Tuning a minibinder against a bacterial GIY-YIG nuclease family protein

The surface this binder covers is a mixed one: an exposed strand with backbone groups available for pairing, a neighboring helix rich in charged side chains, and a small polar loop. It belongs to a bacterial GIY-YIG nuclease family protein, and our 89-residue minibinder meets it with its second helix and two strands. All structures and binding effects here are computed predictions, not laboratory measurements.

Target sequence: MPLPYCVYVLNSLKDHKHYIGFTMNLENRIVDHNEGKTTSTAPRRPLELIYCEFHKSKEDAMRRERYFKTTAGKKVLKLMLREALIKYKD

Starting binder: GIEKKLKKLEKQLKKVKKSDSKSMDYIYSFLSDFFVESMKVGDLKKAKKLKKIAKKFEKLMKKIFGDDIEADFDFDPDTLELSWEIEFN

Modelled complex:
Amino acid sequence: MPLPYCVYVLNSLKDHKHYIGFTMNLENRIVDHNEGKTTSTAPRRPLELIYCEFHKSKEDAMRRERYFKTTAGKKVLKLMLREALIKYKD
Amino acid sequence: GIEKKLKKLEKQLKKVKKSDSKSMDYIYSFLSDFFVESMKVGDLKKAKKLKKIAKKFEKLMKKIFGDDIEADFDFDPDTLELSWEIEFN
Repeated sequence: MPLPYCVYVLNSLKDHKHYIGFTMNLENRIVDHNEGKTTSTAPRRPLELIYCEFHKSKEDAMRRERYFKTTAGKKVLKLMLREALIKYKD
Repeated sequence: GIEKKLKKLEKQLKKVKKSDSKSMDYIYSFLSDFFVESMKVGDLKKAKKLKKIAKKFEKLMKKIFGDDIEADFDFDPDTLELSWEIEFN
């Protein structure tokens, strides 16, 4: 896997809040979330992957994932994903 | 080893107030250290021990922060793959 370290963002279709995580296997992790195997997201299903980025360096991925959890980073995500998020603003 | 670093994390988190931004600094330092240890694992017995420590980390987060944190930390001892989701409410 050339870029093994993934930072990803899920949107809950139930509560419209984002979840930011780190994984080394995105496909399996998305399945786990929607099968209810992840305690923090099980009651908030269904979850939709709305963004991901892959890094070669674990340090870059961890720094990026941590940044997206800050107030400033959350604002950046809302601006980056504004077209994807329009449909959830009802 | 990494078990001592989990005990260090507990001491660090008890010194700060629950909503202090330094809590995230300490948590992510532990995650980085765990990652480094997972890269050194050479057998399944050691990998299973790391999985148990990942479970202890989840329990520690709930012990210190209760419902103010949502913390999932998963380590697969067969593939050595890490995943986590950590959010303060």

Each mutant is made from the baseline, the best design so far, and compared with it. Mutations are always in the binder.

Q: Would swapping the starting design for the Val36Asn mutant improve predicted binding?

A: Yes, a large improvement. On the binder's second helix, Val36 only grazes the target's Lys58. Asparagine is similar in size but polar, and it forms a hydrogen bond with that lysine, which probably explains the gain. Elsewhere, binder Asp74 settles against target Arg29. Val36Asn joins the baseline.

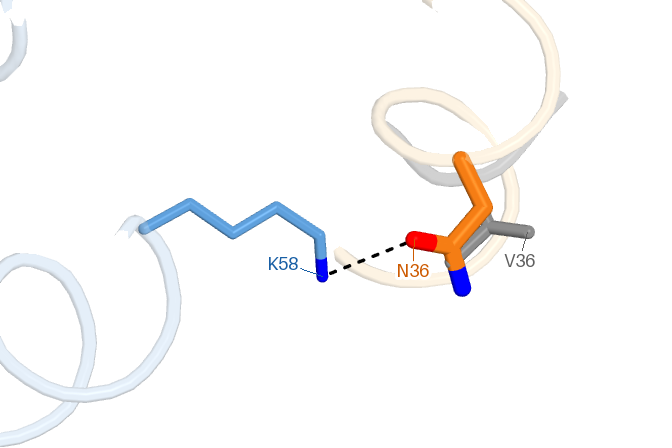
Val36Asn beside target Lys58, with the old side chain in gray, the new one in orange and the target residue in blue. Here and below, any dashes link polar atoms that lie close in one sampled model; the description keeps to bonds found in a majority of the models.

Q: Is Trp84Lys predicted to improve on the baseline?

A: No, it is a big step backward. Trp84, on the binder's second strand, pairs its backbone with target Phe22, rests against Phe22 and Met62, and hydrogen-bonds to Glu65. With lysine, the binder cannot be reliably placed on the target. A flexible, charged chain is presumably a poor substitute for a broad ring among nonpolar neighbors. Trp84 stays.

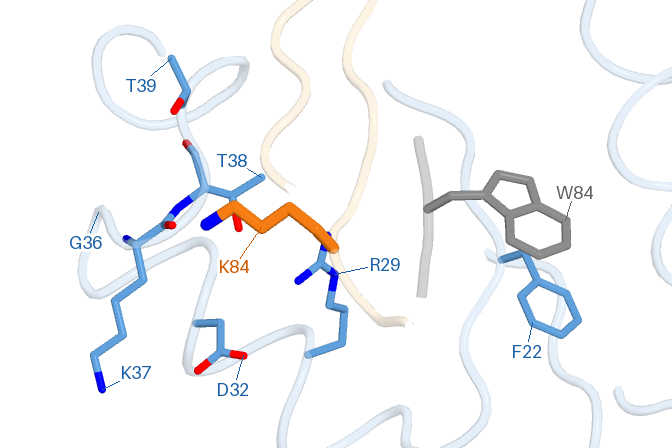
Trp84Lys laid onto the earlier design's pose, near target residues including Phe22, Arg29 and Thr38.

Q: With Met39Glu, would we expect a stronger or weaker binder?

A: Stronger. Met39, on the second helix, lies against target Lys58. Glutamate keeps that contact and adds a salt bridge, the likely source of the benefit. Other contacts shift too: target Lys69 gains a salt bridge with binder Glu85 and loses its hydrogen bond with binder Tyr28. Met39Glu is carried forward.

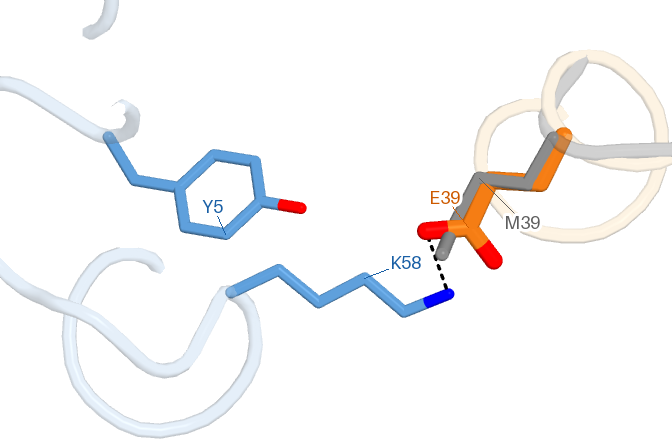
Met39Glu with target Tyr5 and Lys58.

Q: Does Glu87Met make the modelled binder less sticky?

A: No, stickier. Glu87, on the second strand, touches target Lys69 and forms a salt bridge with Lys74. Methionine gives up the bridge but lies against target Tyr19, Ile20 and Lys69, suggesting that this patch prefers a nonpolar partner. Binder Glu70 also picks up bonds to target Lys17 and Tyr19. Glu87Met enters the baseline alongside Val36Asn and Met39Glu.

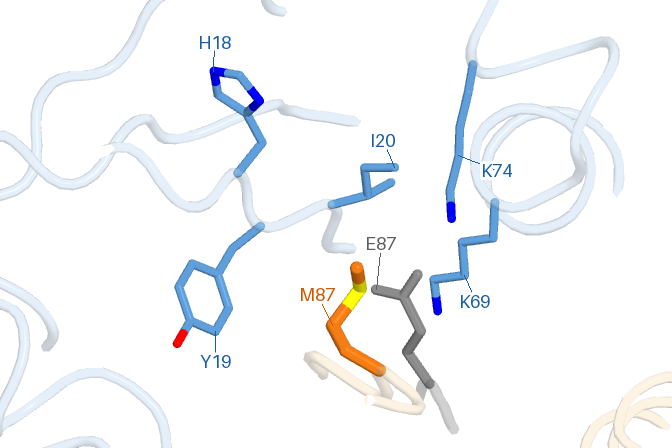
Glu87Met among target Tyr19, Ile20, Lys69 and Lys74.

Q: Would adopting Phe35Leu improve predicted binding?

A: No, it is a lateral change. From the second helix, Phe35 reaches target Tyr5, Phe22, Met24, Lys58 and Met62. Leucine retains only Lys58, while binder Ser32 and Glu39 gain contacts with target Met62 and Tyr5, respectively. Those adjustments, or leucine's own greasy character, may make up the difference. The baseline keeps Phe35.

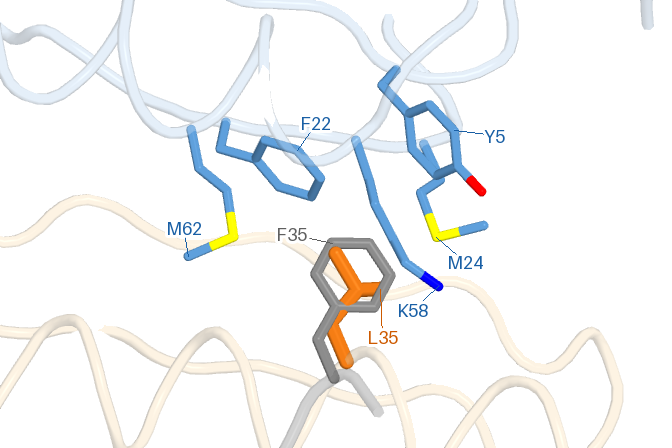
Phe35Leu with target Tyr5, Phe22, Met24, Lys58 and Met62.

Q: Is the Trp84Met mutant computed to be an improvement?

A: No, a major step backward. Methionine preserves the backbone pairing and still touches target Phe22 and Met62, but it loses both the packing and the hydrogen bond with Glu65. Nonpolar character alone seems insufficient here, although contacts around target Tyr19 also rearrange. The mutation is dropped.

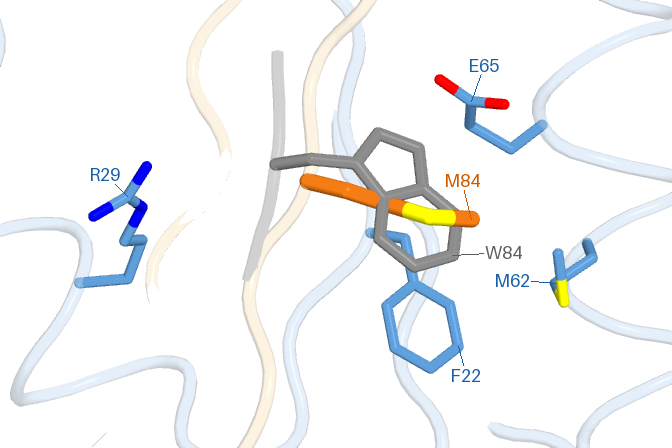
Trp84Met with target Phe22, Arg29, Met62 and Glu65.

Q: Would Ser32Phe give a stronger or weaker predicted binder?

A: Neither; it is comparable. Ser32, on the second helix, just brushes target Met62. Phenylalanine spreads across target Lys58, Glu59 and Met62, yet the added contact brings no clear benefit, perhaps because much of that surface is charged. Ser32 remains.

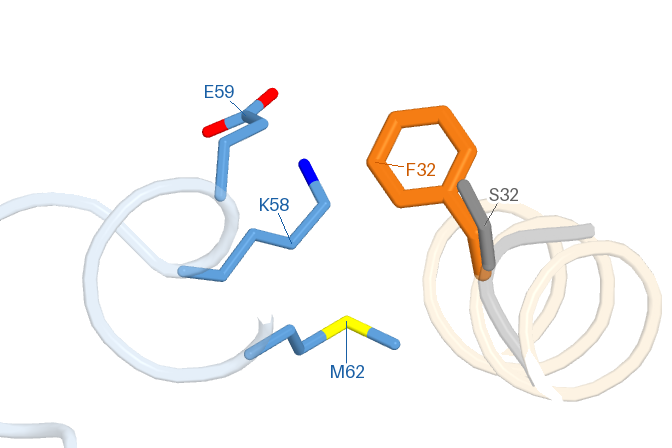
Ser32Phe beside target Lys58, Glu59 and Met62.

Q: Is Asp72Leu expected to loosen the binder's grip?

A: Yes, the predicted grip is weaker. Asp72, on the first strand, nestles against the target's loop at Thr38 and Thr39, hydrogen-bonding to the backbone of Thr39 and Ser40 and to the Ser40 side chain. Leucine's side chain cannot accept hydrogen bonds and only skims the target, which likely accounts for the loss. Asp72 stays.

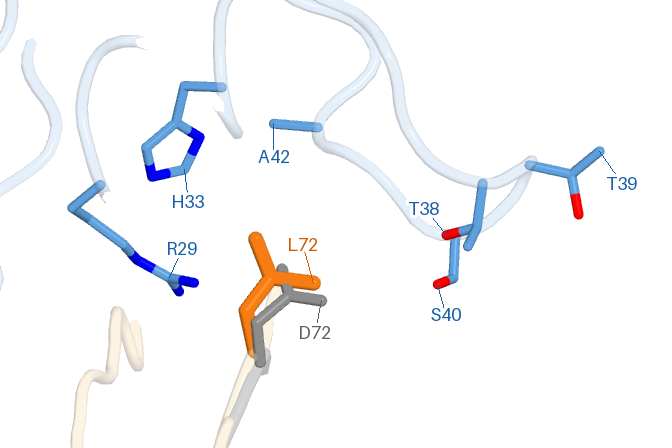
Leucine replacing Asp72, near target Arg29, His33, Thr38, Thr39 and Ser40.

Q: Would trading the baseline for Leu80Ala improve modelled binding?

A: No, it is a sideways move. On the second strand, leucine and alanine alike make only glancing contact with target Met24, so trimming the side chain appears to remove little from the interface. The baseline is unchanged.

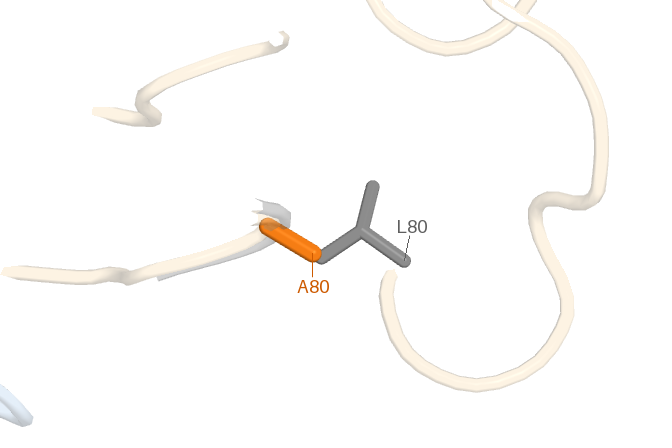
Leu80Ala, with no target residue close enough to be drawn.

Q: Is Phe35Gln predicted to do better than the baseline?

A: No, a step backward. Glutamine keeps contact with target Lys58 but loses Tyr5, Phe22, Met24 and Met62. Leucine loses the same partners without a penalty, so the likelier problem is a polar amide beside a largely nonpolar patch. Phe35 is retained.

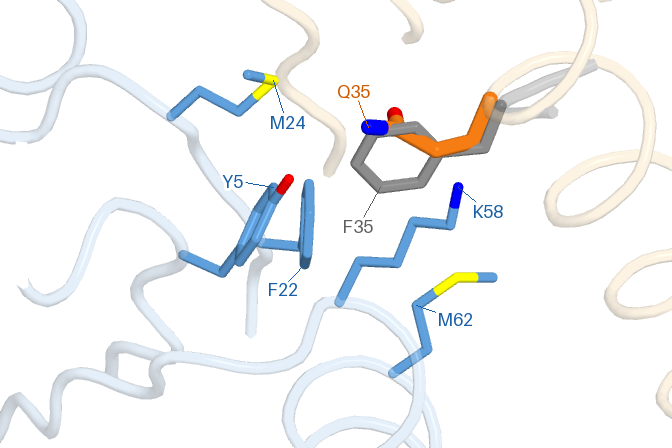
Phe35Gln with target Tyr5, Phe22, Met24, Lys58 and Met62.

Q: If we make Ile86Glu, is the computed binding stronger or weaker?

A: Much weaker. Ile86, on the second strand, hydrogen-bonds through its backbone to target Lys69, and the mutant yields no dependable bound arrangement. A backbone contact does not explain such sensitivity to the side chain. One possibility is that the new charge disturbs the binder's own packing. Ile86 stays.

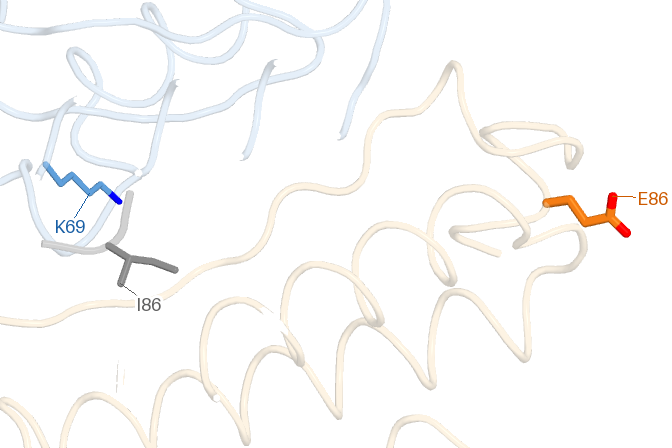
Ile86Glu laid onto the earlier design's pose, beside target Lys69.

Q: With Glu85Asn, does the binder become less sticky in the predictions?

A: No, about equally sticky. Glu85, on the second strand, hydrogen-bonds to target Tyr8 and His33 and forms a salt bridge with Arg29. Asparagine instead touches target Tyr19 and hydrogen-bonds to Lys69. One set of polar contacts apparently substitutes for another. The baseline keeps Glu85.

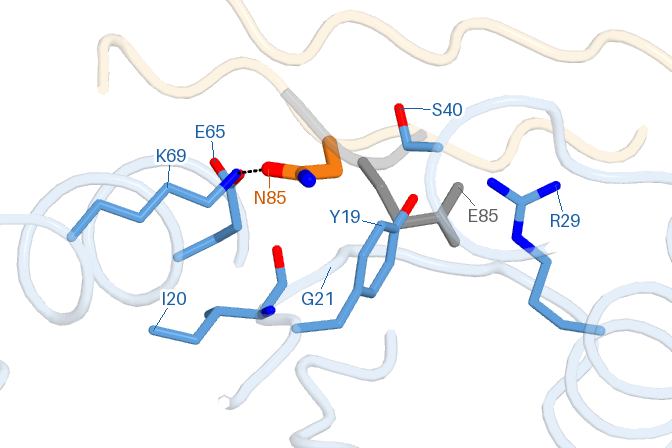
Glu85Asn among target residues including Tyr19, Arg29 and Lys69.

Q: Would switching to Trp84His improve predicted binding?

A: No, a setback. Histidine keeps the backbone pairing, the contacts with target Phe22 and Met62, and the hydrogen bond to Glu65, but its smaller ring no longer packs against Glu65. The penalty is milder than with methionine or lysine, suggesting that both the hydrogen bond and a large ring matter. Trp84 remains.

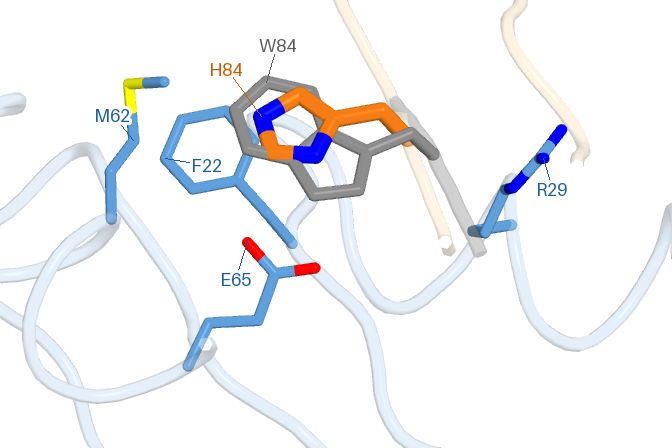
Trp84His with target Phe22, Arg29, Met62 and Glu65.

Q: Is Met87Phe expected to be an improvement?

A: No, roughly equal. Phenylalanine stays against target Tyr19 and exchanges Ile20 and Lys69 for Ser40, while binder Glu70 and Asn89 lose their bonds to target Lys17. Covering Tyr19 with something nonpolar may be what counts most. Met87 is kept.

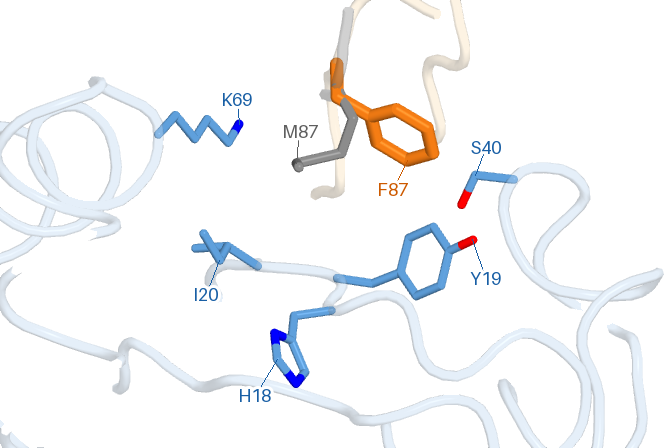
Met87Phe near target Tyr19, Ile20, Ser40 and Lys69.

Q: Would Glu70Met make the modelled binder stronger or weaker?

A: Neither; much as before. Glu70, on the first strand, forms salt bridges with target Lys17 and Arg44 and a hydrogen bond with Tyr19. Methionine loses these but still rests on Tyr19 and Ser40. Water may compete well enough for those charges that pairing them adds little. Glu70 stays.

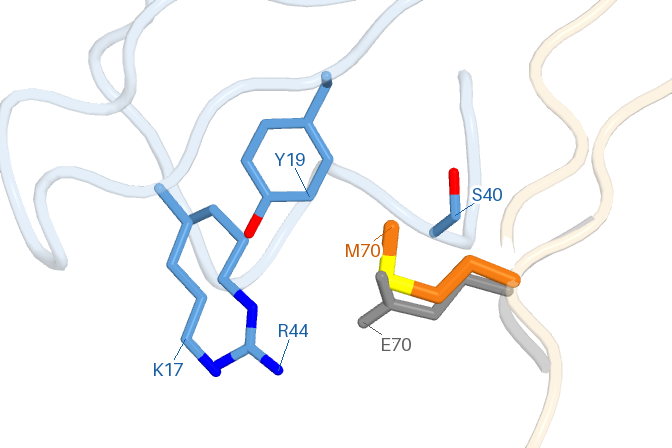
Glu70Met with target Lys17, Tyr19, Ser40 and Arg44.

Q: Does Phe35His reduce the binder's predicted stickiness?

A: Yes, it is less sticky. Histidine still reaches target Tyr5, Phe22 and Lys58, but not Met24 or Met62. It preserves more of the contacts than leucine does and yet fares worse, which, together with glutamine, points to hydrophobicity mattering more than ring shape. The mutation is set aside.

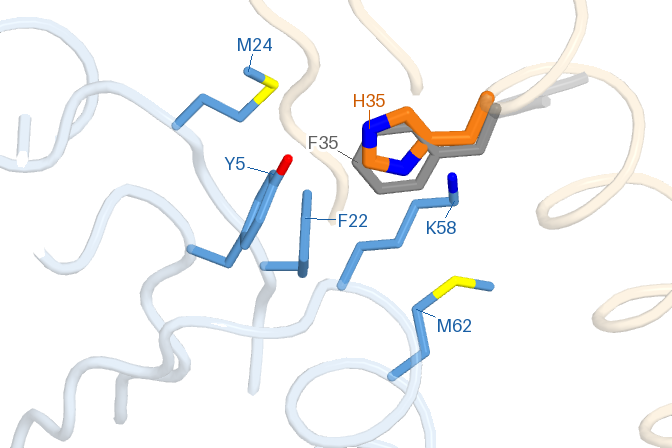
Phe35His with target Tyr5, Phe22, Met24, Lys58 and Met62.

Q: Would replacing the baseline with Ser32Trp improve computed binding?

A: No, a lateral change. Where serine hardly reaches target Met62, tryptophan covers Lys58, Glu59 and Met62, just as phenylalanine does. This position seems to have room for bulk without rewarding it. Ser32 stays.

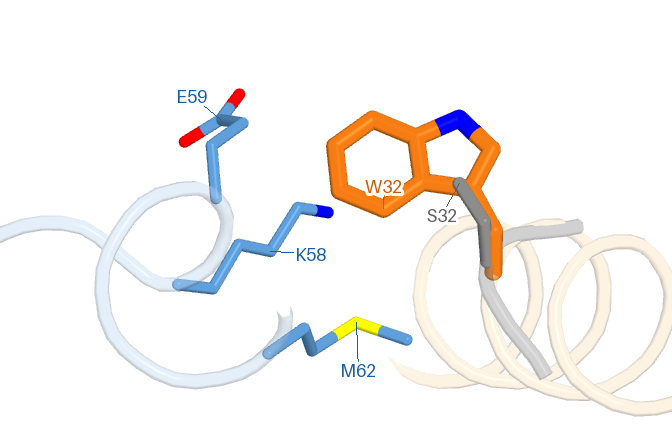
Ser32Trp beside target Lys58, Glu59 and Met62.

Q: Is Leu82Phe predicted to improve on the baseline?

A: No, a large step backward. Leu82, on the second strand, pairs its backbone with target Met24. Phenylalanine keeps that bond and adds packing against target Phe22 and Met24, while binder Phe35 loses touch with Met24. The ring may crowd its neighbors, but the contacts alone do not explain so large a drop. Leu82 remains.

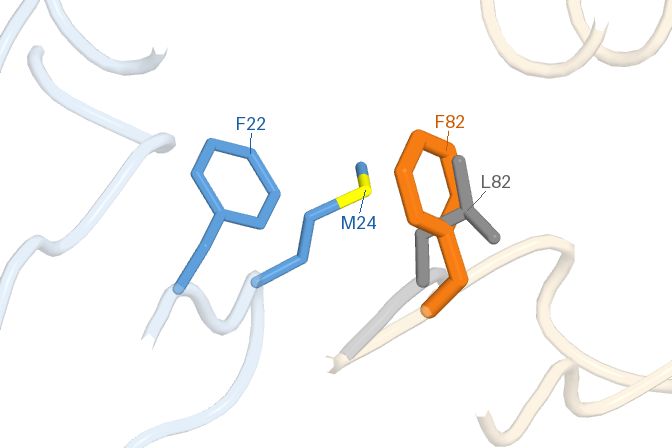
Leu82Phe with target Phe22 and Met24.

Q: With Met87Asp, should we expect a stronger or weaker binder?

A: Weaker. Aspartate touches target Lys69 but leaves Tyr19 and Ile20, and binder Glu70 loses its bonds to target Lys17 and Tyr19. Both acidic residues tried here trail methionine while phenylalanine matches it, supporting a preference for nonpolar side chains. Met87 stays.

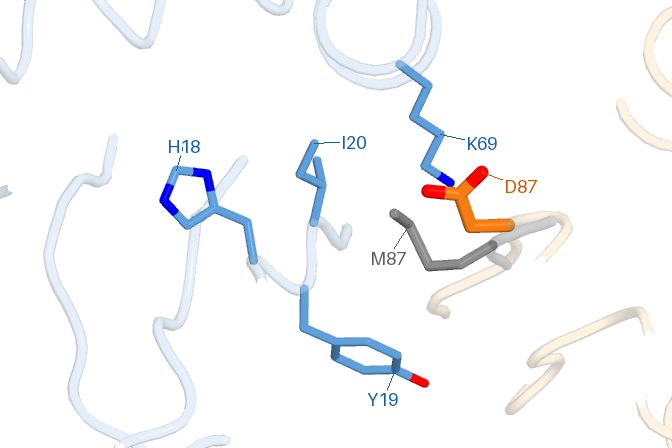
Met87Asp near target His18, Tyr19, Ile20 and Lys69.

The best design of the series carries Val36Asn, Met39Glu and Glu87Met. It is predicted to bind far better than the start, with a confidently modelled interface.

Final binder: GIEKKLKKLEKQLKKVKKSDSKSMDYIYSFLSDFFNESEKVGDLKKAKKLKKIAKKFEKLMKKIFGDDIEADFDFDPDTLELSWEIMFN

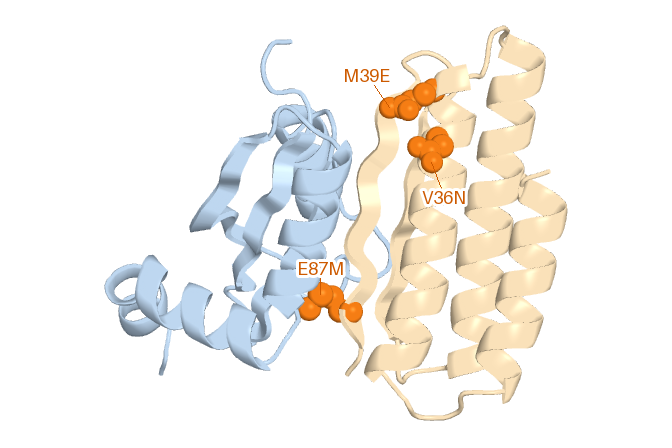
The whole final complex, with the target in pale blue, the binder in pale orange and the side chains that differ from the start as orange spheres.

For this target, the predictions favor a binder strand that pairs with the backbone of target Phe22 and Met24, anchored by a tryptophan at binder position 84 that also hydrogen-bonds to target Glu65. Along that strand, they favor keeping Leu82 and Ile86, and placing methionine or phenylalanine at 87 against target Tyr19. On the binder's helix, they favor a hydrophobic residue at 35, either phenylalanine or leucine, with Asn36 and Glu39 as polar partners for target Lys58. Binder Asp72 supplies the hydrogen bonds to the target's loop.

Binder positions 32, 70, 80 and 85 tolerate the substitutions tried, with no clear gain. The predictions advise against replacing Trp84, putting an aromatic ring at 82, placing acidic side chains at 86 or 87, making 35 polar, or making 72 greasy. Throughout, matching the chemistry of each target patch appears to count for more than simply touching more of it.